Editing a nanobody against a methyl-accepting chemotaxis protein

The target is a methyl-accepting chemotaxis protein from the Pseudomonas syringae group, possibly just one domain of it.

Target sequence: MQKILKAIRELQRRIAETMEQIQKALKDPSLSPEERRTKAAALQTVLTTLQAQVSNSTADLSSLMNSLNSSDADKTKAGMLVLAKM

Starting nanobody, numbered sequentially like the target: QVQLVESGGGLVQAGDSLRLACAASGITFIINYMGWFRQAPGKEREYIARINVFIGITYYADSVKGRYTISRDNAKNTAYLQMNSLKPEDTANYYCAAGVGGSPGKTPGDYDYWGQGTQVTVSS

Predicted complex (target, then binder):
Amino acid sequence: MQKILKAIRELQRRIAETMEQIQKALKDPSLSPEERRTKAAALQTVLTTLQAQVSNSTADLSSLMNSLNSSDADKTKAGMLVLAKM
Amino acid sequence: QVQLVESGGGLVQAGDSLRLACAASGITFIINYMGWFRQAPGKEREYIARINVFIGITYYADSVKGRYTISRDNAKNTAYLQMNSLKPEDTANYYCAAGVGGSPGKTPGDYDYWGQGTQVTVSS
Repeated sequence: MQKILKAIRELQRRIAETMEQIQKALKDPSLSPEERRTKAAALQTVLTTLQAQVSNSTADLSSLMNSLNSSDADKTKAGMLVLAKM
Repeated sequence: QVQLVESGGGLVQAGDSLRLACAASGITFIINYMGWFRQAPGKEREYIARINVFIGITYYADSVKGRYTISRDNAKNTAYLQMNSLKPEDTANYYCAAGVGGSPGKTPGDYDYWGQGTQVTVSS
């Protein structure tokens, strides 16, 4: 359980880093406007991939928790907290 | 973009075990799921198993639950299918698949990339 939550939080951290890299690419004075758009588009693909990974992993975690026949509120609250920080 | 290559198929006898491998190459960071399907002659592709490549949660079709195990090696970008207690009805072409988008289900259309297949033949 904690290893899965740690992995999801790492994905969320990478999302934040990628969003920052997109902003930096769009403002990079060493790049032409076309180069800025090309770099930002490539980073947008990375961002979309990471967002899908968070969504899919959160859904799989929820399915696992349901299958464990668990009423542990801490597990449920921890999963909701990870999702909310997105 | 992503290429998948299966290996490990062959001819075995009923009761034997086989381990299939599926090596992913290319832009592998976009892969969210890897899965296995099989297709016998004259039949549609049958869902077997899938694994979330990031958190390692696995799902299995009822027809193979308890006999097959899907796993992955993140360092090698490789998924494995351990097949135990093989039966003649397991004879099929086995395909590796990878999904890059939303939650894939049990349908081939949910997966974006496919390998060429590896034949598994189980003699009675």

All structures and binding effects described here are computed, not measured.

Round 1. The starting design is the first template, and its I57, in CDR2, rests against target I4, D60 and L64. What does I57→K do? Prediction: The edit is expected to reduce affinity, and no reliable bound arrangement emerges. Lysine could in principle pair with target D60, but its charge probably sits badly between the hydrophobic I4 and L64.

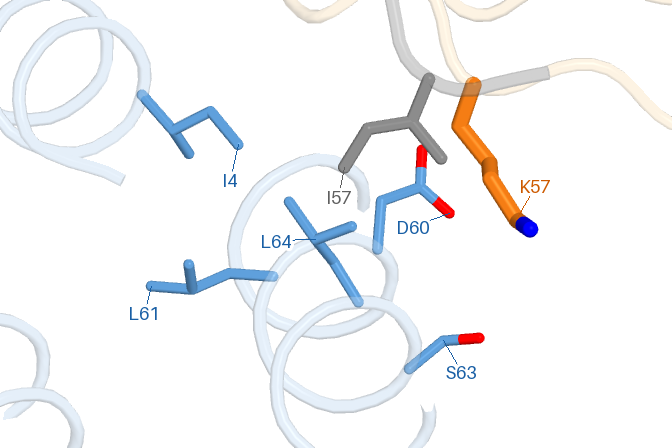
I57→K near target I4, D60, L61 and L64, with the old side chain in gray, the new one in orange and target residues in blue. Here and below, any dashes link polar atoms that lie close in one sampled model; the description keeps to bonds found in a majority of the models.

Round 2. Binder F29, in CDR1, lies against target V46 and T49 and hydrogen-bonds to Q53 through its backbone, while binder F54, in CDR2, touches target L11. How do F29→W and F54→W fare together? Prediction: The effect is about neutral. W29 keeps V46 and T49 but loses the bond to Q53. W54 touches target A7 and L11 and hydrogen-bonds to the A7 backbone, while binder N32 loses contact with target A52. Gains and losses may cancel.

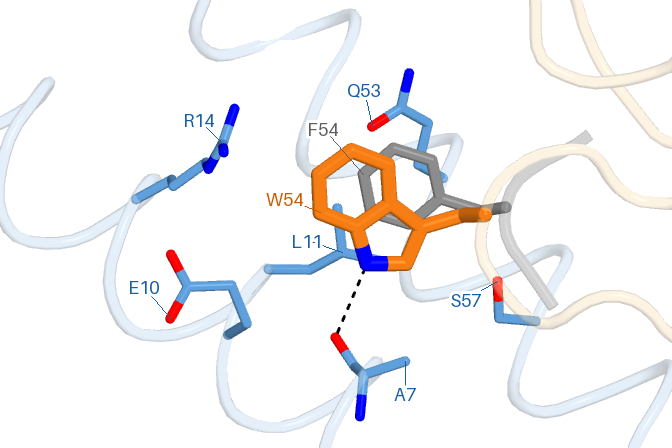
F54→W, with target A7, L11, Q53 and S57.

Round 3. The backbone of binder G101, in CDR3, hydrogen-bonds to target N56. What follows from G101→V? Prediction: Expected affinity hardly moves. V101 has no lasting contact with the target, and binder N32 again lets go of target A52, so neither lost interaction seems essential here.

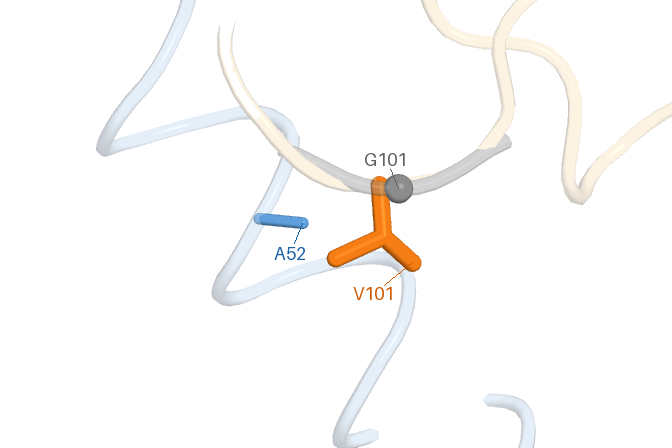
G101→V, with target A52.

Round 4. Near that same glycine in CDR3, binder S103 only grazes target N56. What about G101→A with S103→T? Prediction: The pair is expected to leave affinity much as it is. A101 gives up the backbone bond to target N56, but T103 forms a hydrogen bond to that residue, perhaps as a substitute. Binder N32 loses target A52 here too.

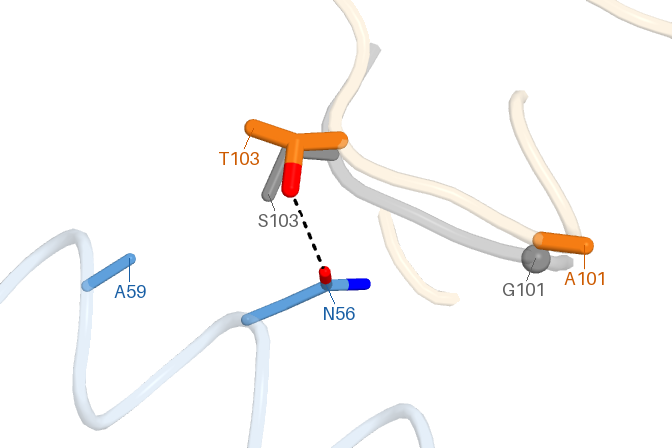
G101→A and S103→T, with target N56 and A59.

Round 5. Binder I30, in CDR1, leans on target T49. Does I30→L make a difference? Prediction: The computed effect is negligible. Leucine also meets T49, suggesting that either shape of aliphatic side chain serves. The contact between binder N32 and target A52 disappears again, and its loss after such different edits suggests that it is marginal.

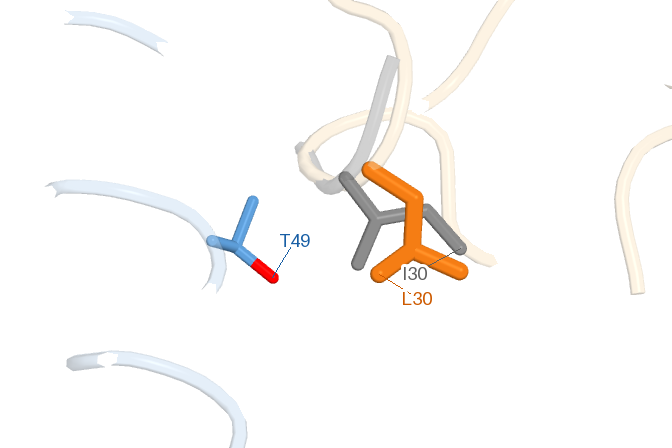
I30→L, with target T49.

Round 6. With binder F54 against target L11 and the G101 backbone bonded to target N56, what comes of F54→Y plus G101→Q? Prediction: No real shift in affinity is expected. Y54 keeps L11, and its hydroxyl finds no hydrogen-bond partner on the target. Q101 loses the bond to N56 and merely brushes target T48, and binder N32 parts from target A52. Neither new polar group appears to add anything useful.

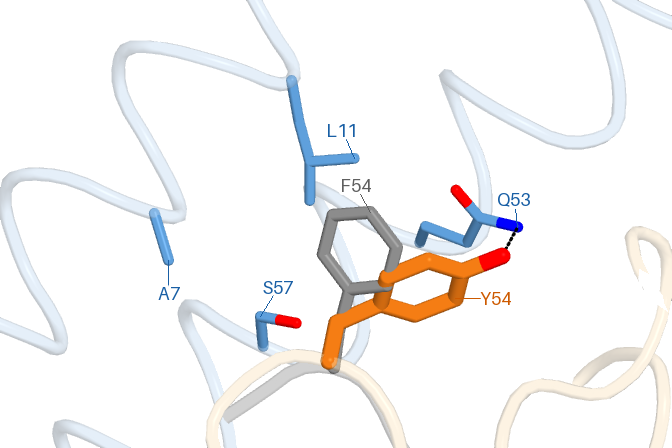
F54→Y, with target A7, L11, Q53 and S57.

Round 7. Binder V100, in CDR3, makes only glancing contact with target A52. What is the effect of V100→F? Prediction: Modelled affinity stays roughly level. The ring also just skims A52, and binder N32 loses its own contact there. Position 100 probably lies too far toward the edge of the interface for extra bulk to count.

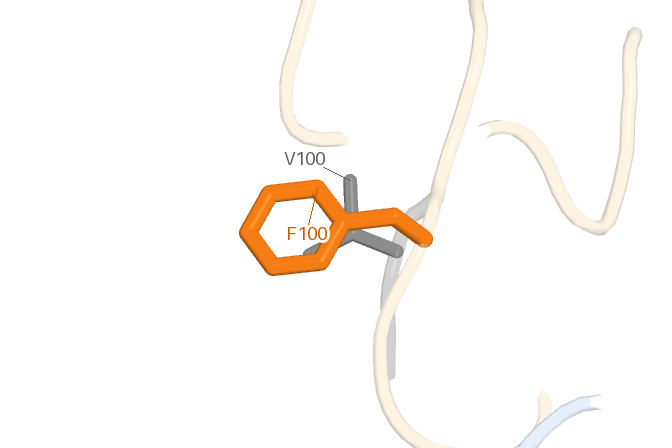
V100→F, with no target residue close enough to be drawn.

Round 8. In CDR2, binder N52 hydrogen-bonds to target S57 and D60, and binder I57 sits against target I4, D60 and L64. How does the design respond to N52→S with I57→P? Prediction: The predicted effect is negative, and the binder cannot be placed on the target with confidence. Serine shortens a hydrogen-bonding side chain, while proline constrains the backbone and removes its amide hydrogen. This round cannot separate their effects.

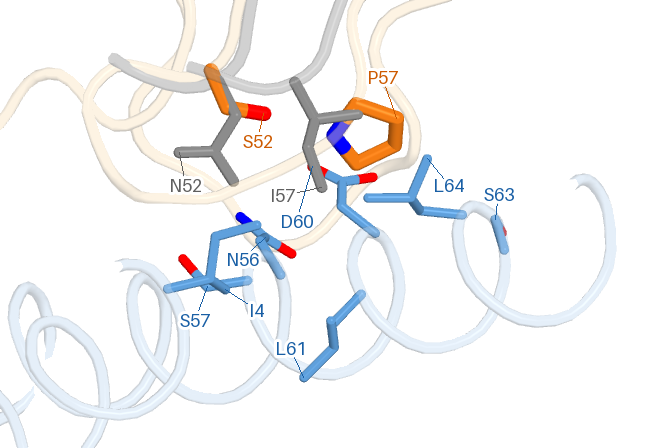
N52→S and I57→P laid onto the template's pose, with target I4, S57, D60 and L64.

Round 9. What does N52→S do alone, at the binder residue that bonds to target S57 and D60? Prediction: It is expected to reduce affinity, again without a dependable pose. Serine is probably too short to replace the bonds made by asparagine's amide. This edit could account for round 8 by itself, leaving the effect of proline at position 57 unknown.

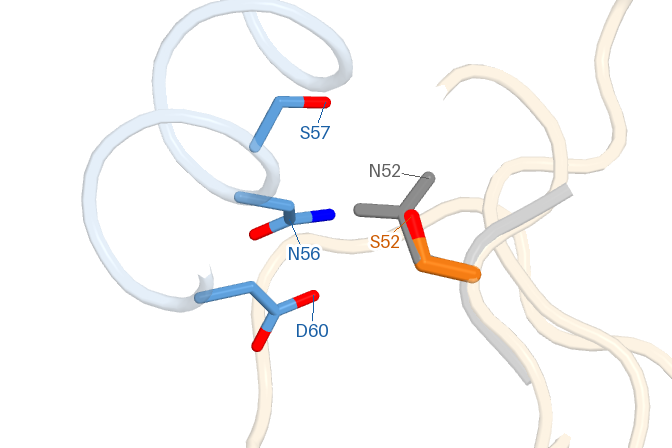
N52→S laid onto the template's pose, with target N56, S57 and D60.

Round 10. Binder S103 lies at the fringe of target N56. What happens with S103→P? Prediction: The effect on affinity is close to nil. The proline ring settles against N56, while binder N32 loses its close contact with target A52 and Q53. The loop seems to tolerate a stiffer residue here, with one contact perhaps traded for others.

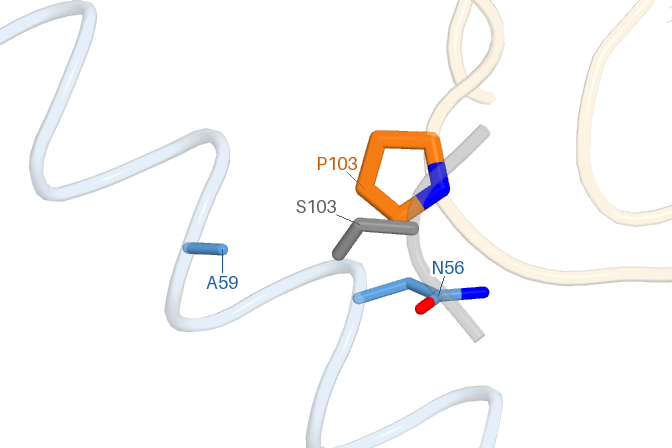
S103→P, with target N56 and A59.

Round 11. Binder D110, in CDR3, has no persistent contact with the target. Does D110→N matter? Prediction: The edit is expected to enhance affinity, and this design becomes the template. N110 also stays clear of the target, while binder F29 loses its backbone bond to target Q53 and binder N32 loses target A52. The contacts do not explain the gain. Removing a negative charge might alter the loop's shape or the binder's overall electrostatics.

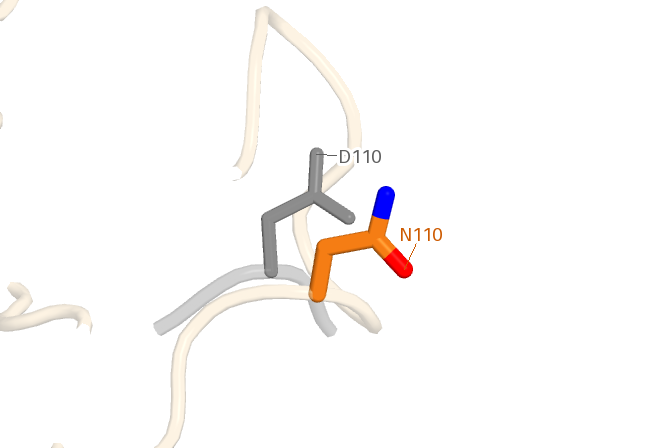
D110→N, with no target residue close enough to be drawn.

Round 12. In the current template, binder F54 lies against target A7 and L11. What does F54→N bring? Prediction: The predicted effect is positive, so N54 joins N110 in the template. The asparagine rests against target Q53 instead, and binder F29 regains its backbone bond to Q53, though binder N32 no longer packs against that residue. A smaller, polar side chain may suit this glutamine and let the loops settle better. The aromatic contact with target L11 appears dispensable.

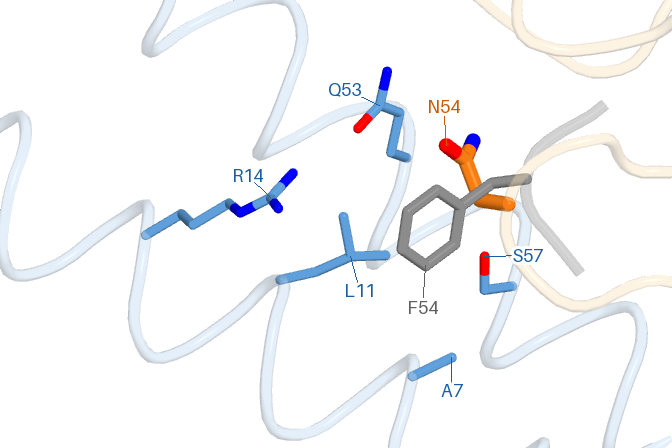
F54→N, with target A7, L11, Q53 and S57.

Round 13. Binder I31, in CDR1, makes no regular contact with the target. How does I31→T turn out? Prediction: This edit is expected to reduce affinity. T31 only brushes target Q53, but its neighbours change: binder N32 swaps a hydrogen bond to Q53 for simple contact, and binder Y33 loses both its contact with target N56 and its hydrogen bond to D60. New links from binder N54 to target L11 and from the binder's G102 backbone to target N56 apparently fail to compensate. Isoleucine may help hold CDR1 in position.

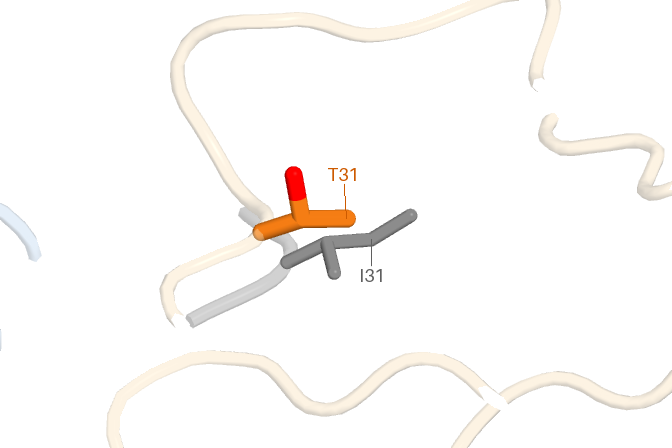
I31→T, with no target residue close enough to be drawn.

Round 14. Also in CDR1, binder N32 hydrogen-bonds to target Q53, while binder Y33 lies along target N56 and D60 and hydrogen-bonds to D60. What results from N32→Q with Y33→K? Prediction: For the pair, the predicted effect is negative. Q32 still touches Q53 but bonds to N56 instead, K33 makes no stable contact, and binder G101 loses its backbone bond to N56. Losing tyrosine's ring and hydroxyl is a plausible cause, though neither edit is tested alone.

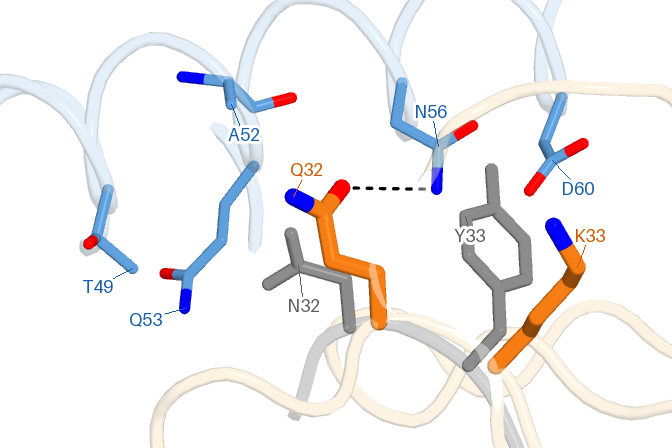
N32→Q and Y33→K, with target Q53, N56 and D60.

Round 15. Binder Y59, in CDR2, both presses against target D60 and hydrogen-bonds to it. What does Y59→R do? Prediction: The swap is expected to reduce affinity. Arginine only skirts target D60, S63 and L64, with no salt bridge. Tyrosine's rigid ring probably places its hydroxyl in a way the flexible arginine cannot match, despite the complementary charge.

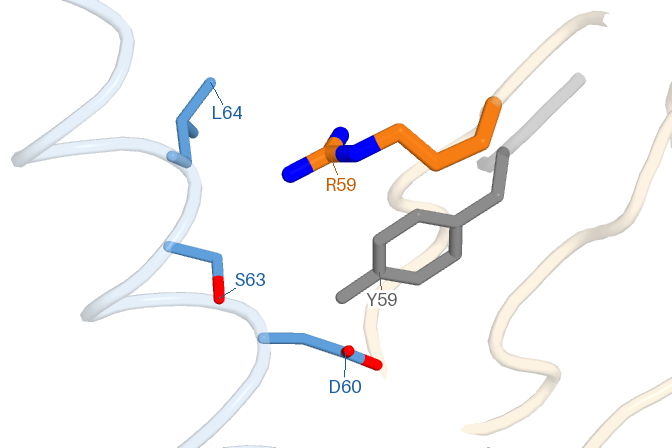
Y59→R, with target D60, S63 and L64.

Round 16. Binder I55, in CDR2, touches target I4 and S57, and in this template the backbone of binder S103 hydrogen-bonds to target N56. What about I55→V with S103→D? Prediction: Together they are expected to enhance affinity, and both enter the template. V55 keeps the same partners with a smaller side chain. D103 loses the bond to N56 and brings a negative charge near target D60, which would normally repel it. The contacts offer no clear reason for the gain, and neither edit can be credited separately.

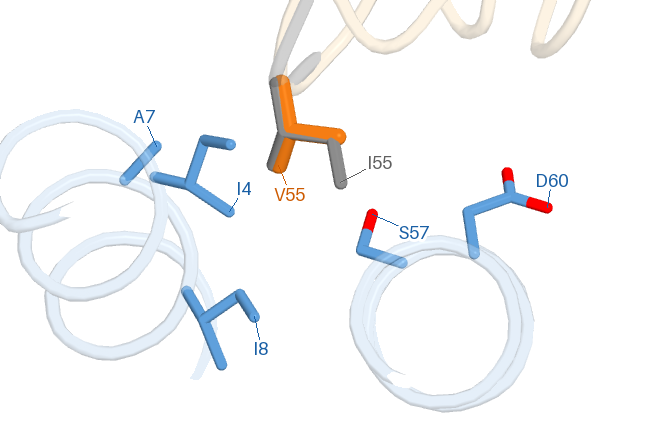
I55→V, with target I4, A7, I8, S57 and D60.

The best design overall carries F54→N, I55→V, S103→D and D110→N. It has a confidently modelled interface and is predicted to bind far better than the starting nanobody.

Final sequence: QVQLVESGGGLVQAGDSLRLACAASGITFIINYMGWFRQAPGKEREYIARINVNVGITYYADSVKGRYTISRDNAKNTAYLQMNSLKPEDTANYYCAAGVGGDPGKTPGNYDYWGQGTQVTVSS

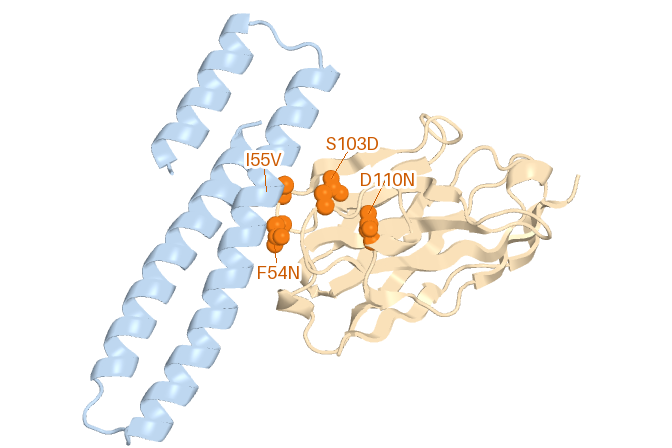
The final complex, with the target in pale blue, the binder in pale orange and side chains that differ from the start as orange spheres.

What does this target want from a binder? On its helical surface, the predictions favor neutral hydrogen-bonding side chains around target D60: asparagine at binder position 52, which also bonds to target S57, and tyrosine at 33 and 59. Beside these, they favor branched hydrophobic residues, with binder V55 against target I4 and S57, and binder I57 against target I4, D60, L61 and L64. An aromatic residue at binder position 29 covers target V46, T49 and L50, while binder N32 and N54 meet target Q53.

Away from direct contact, the predictions favor keeping binder I31 and having asparagine rather than aspartate at 110. Binder positions 30, 100, 101 and 103 tolerate the substitutions tried, though D103 is not shown to help on its own. The changes to avoid are shortening binder N52 to serine and replacing the residues around target D60 with positive ones: designs with lysine at 57, arginine at 59 or lysine at 33 (alongside N32→Q) are all predicted to bind more weakly.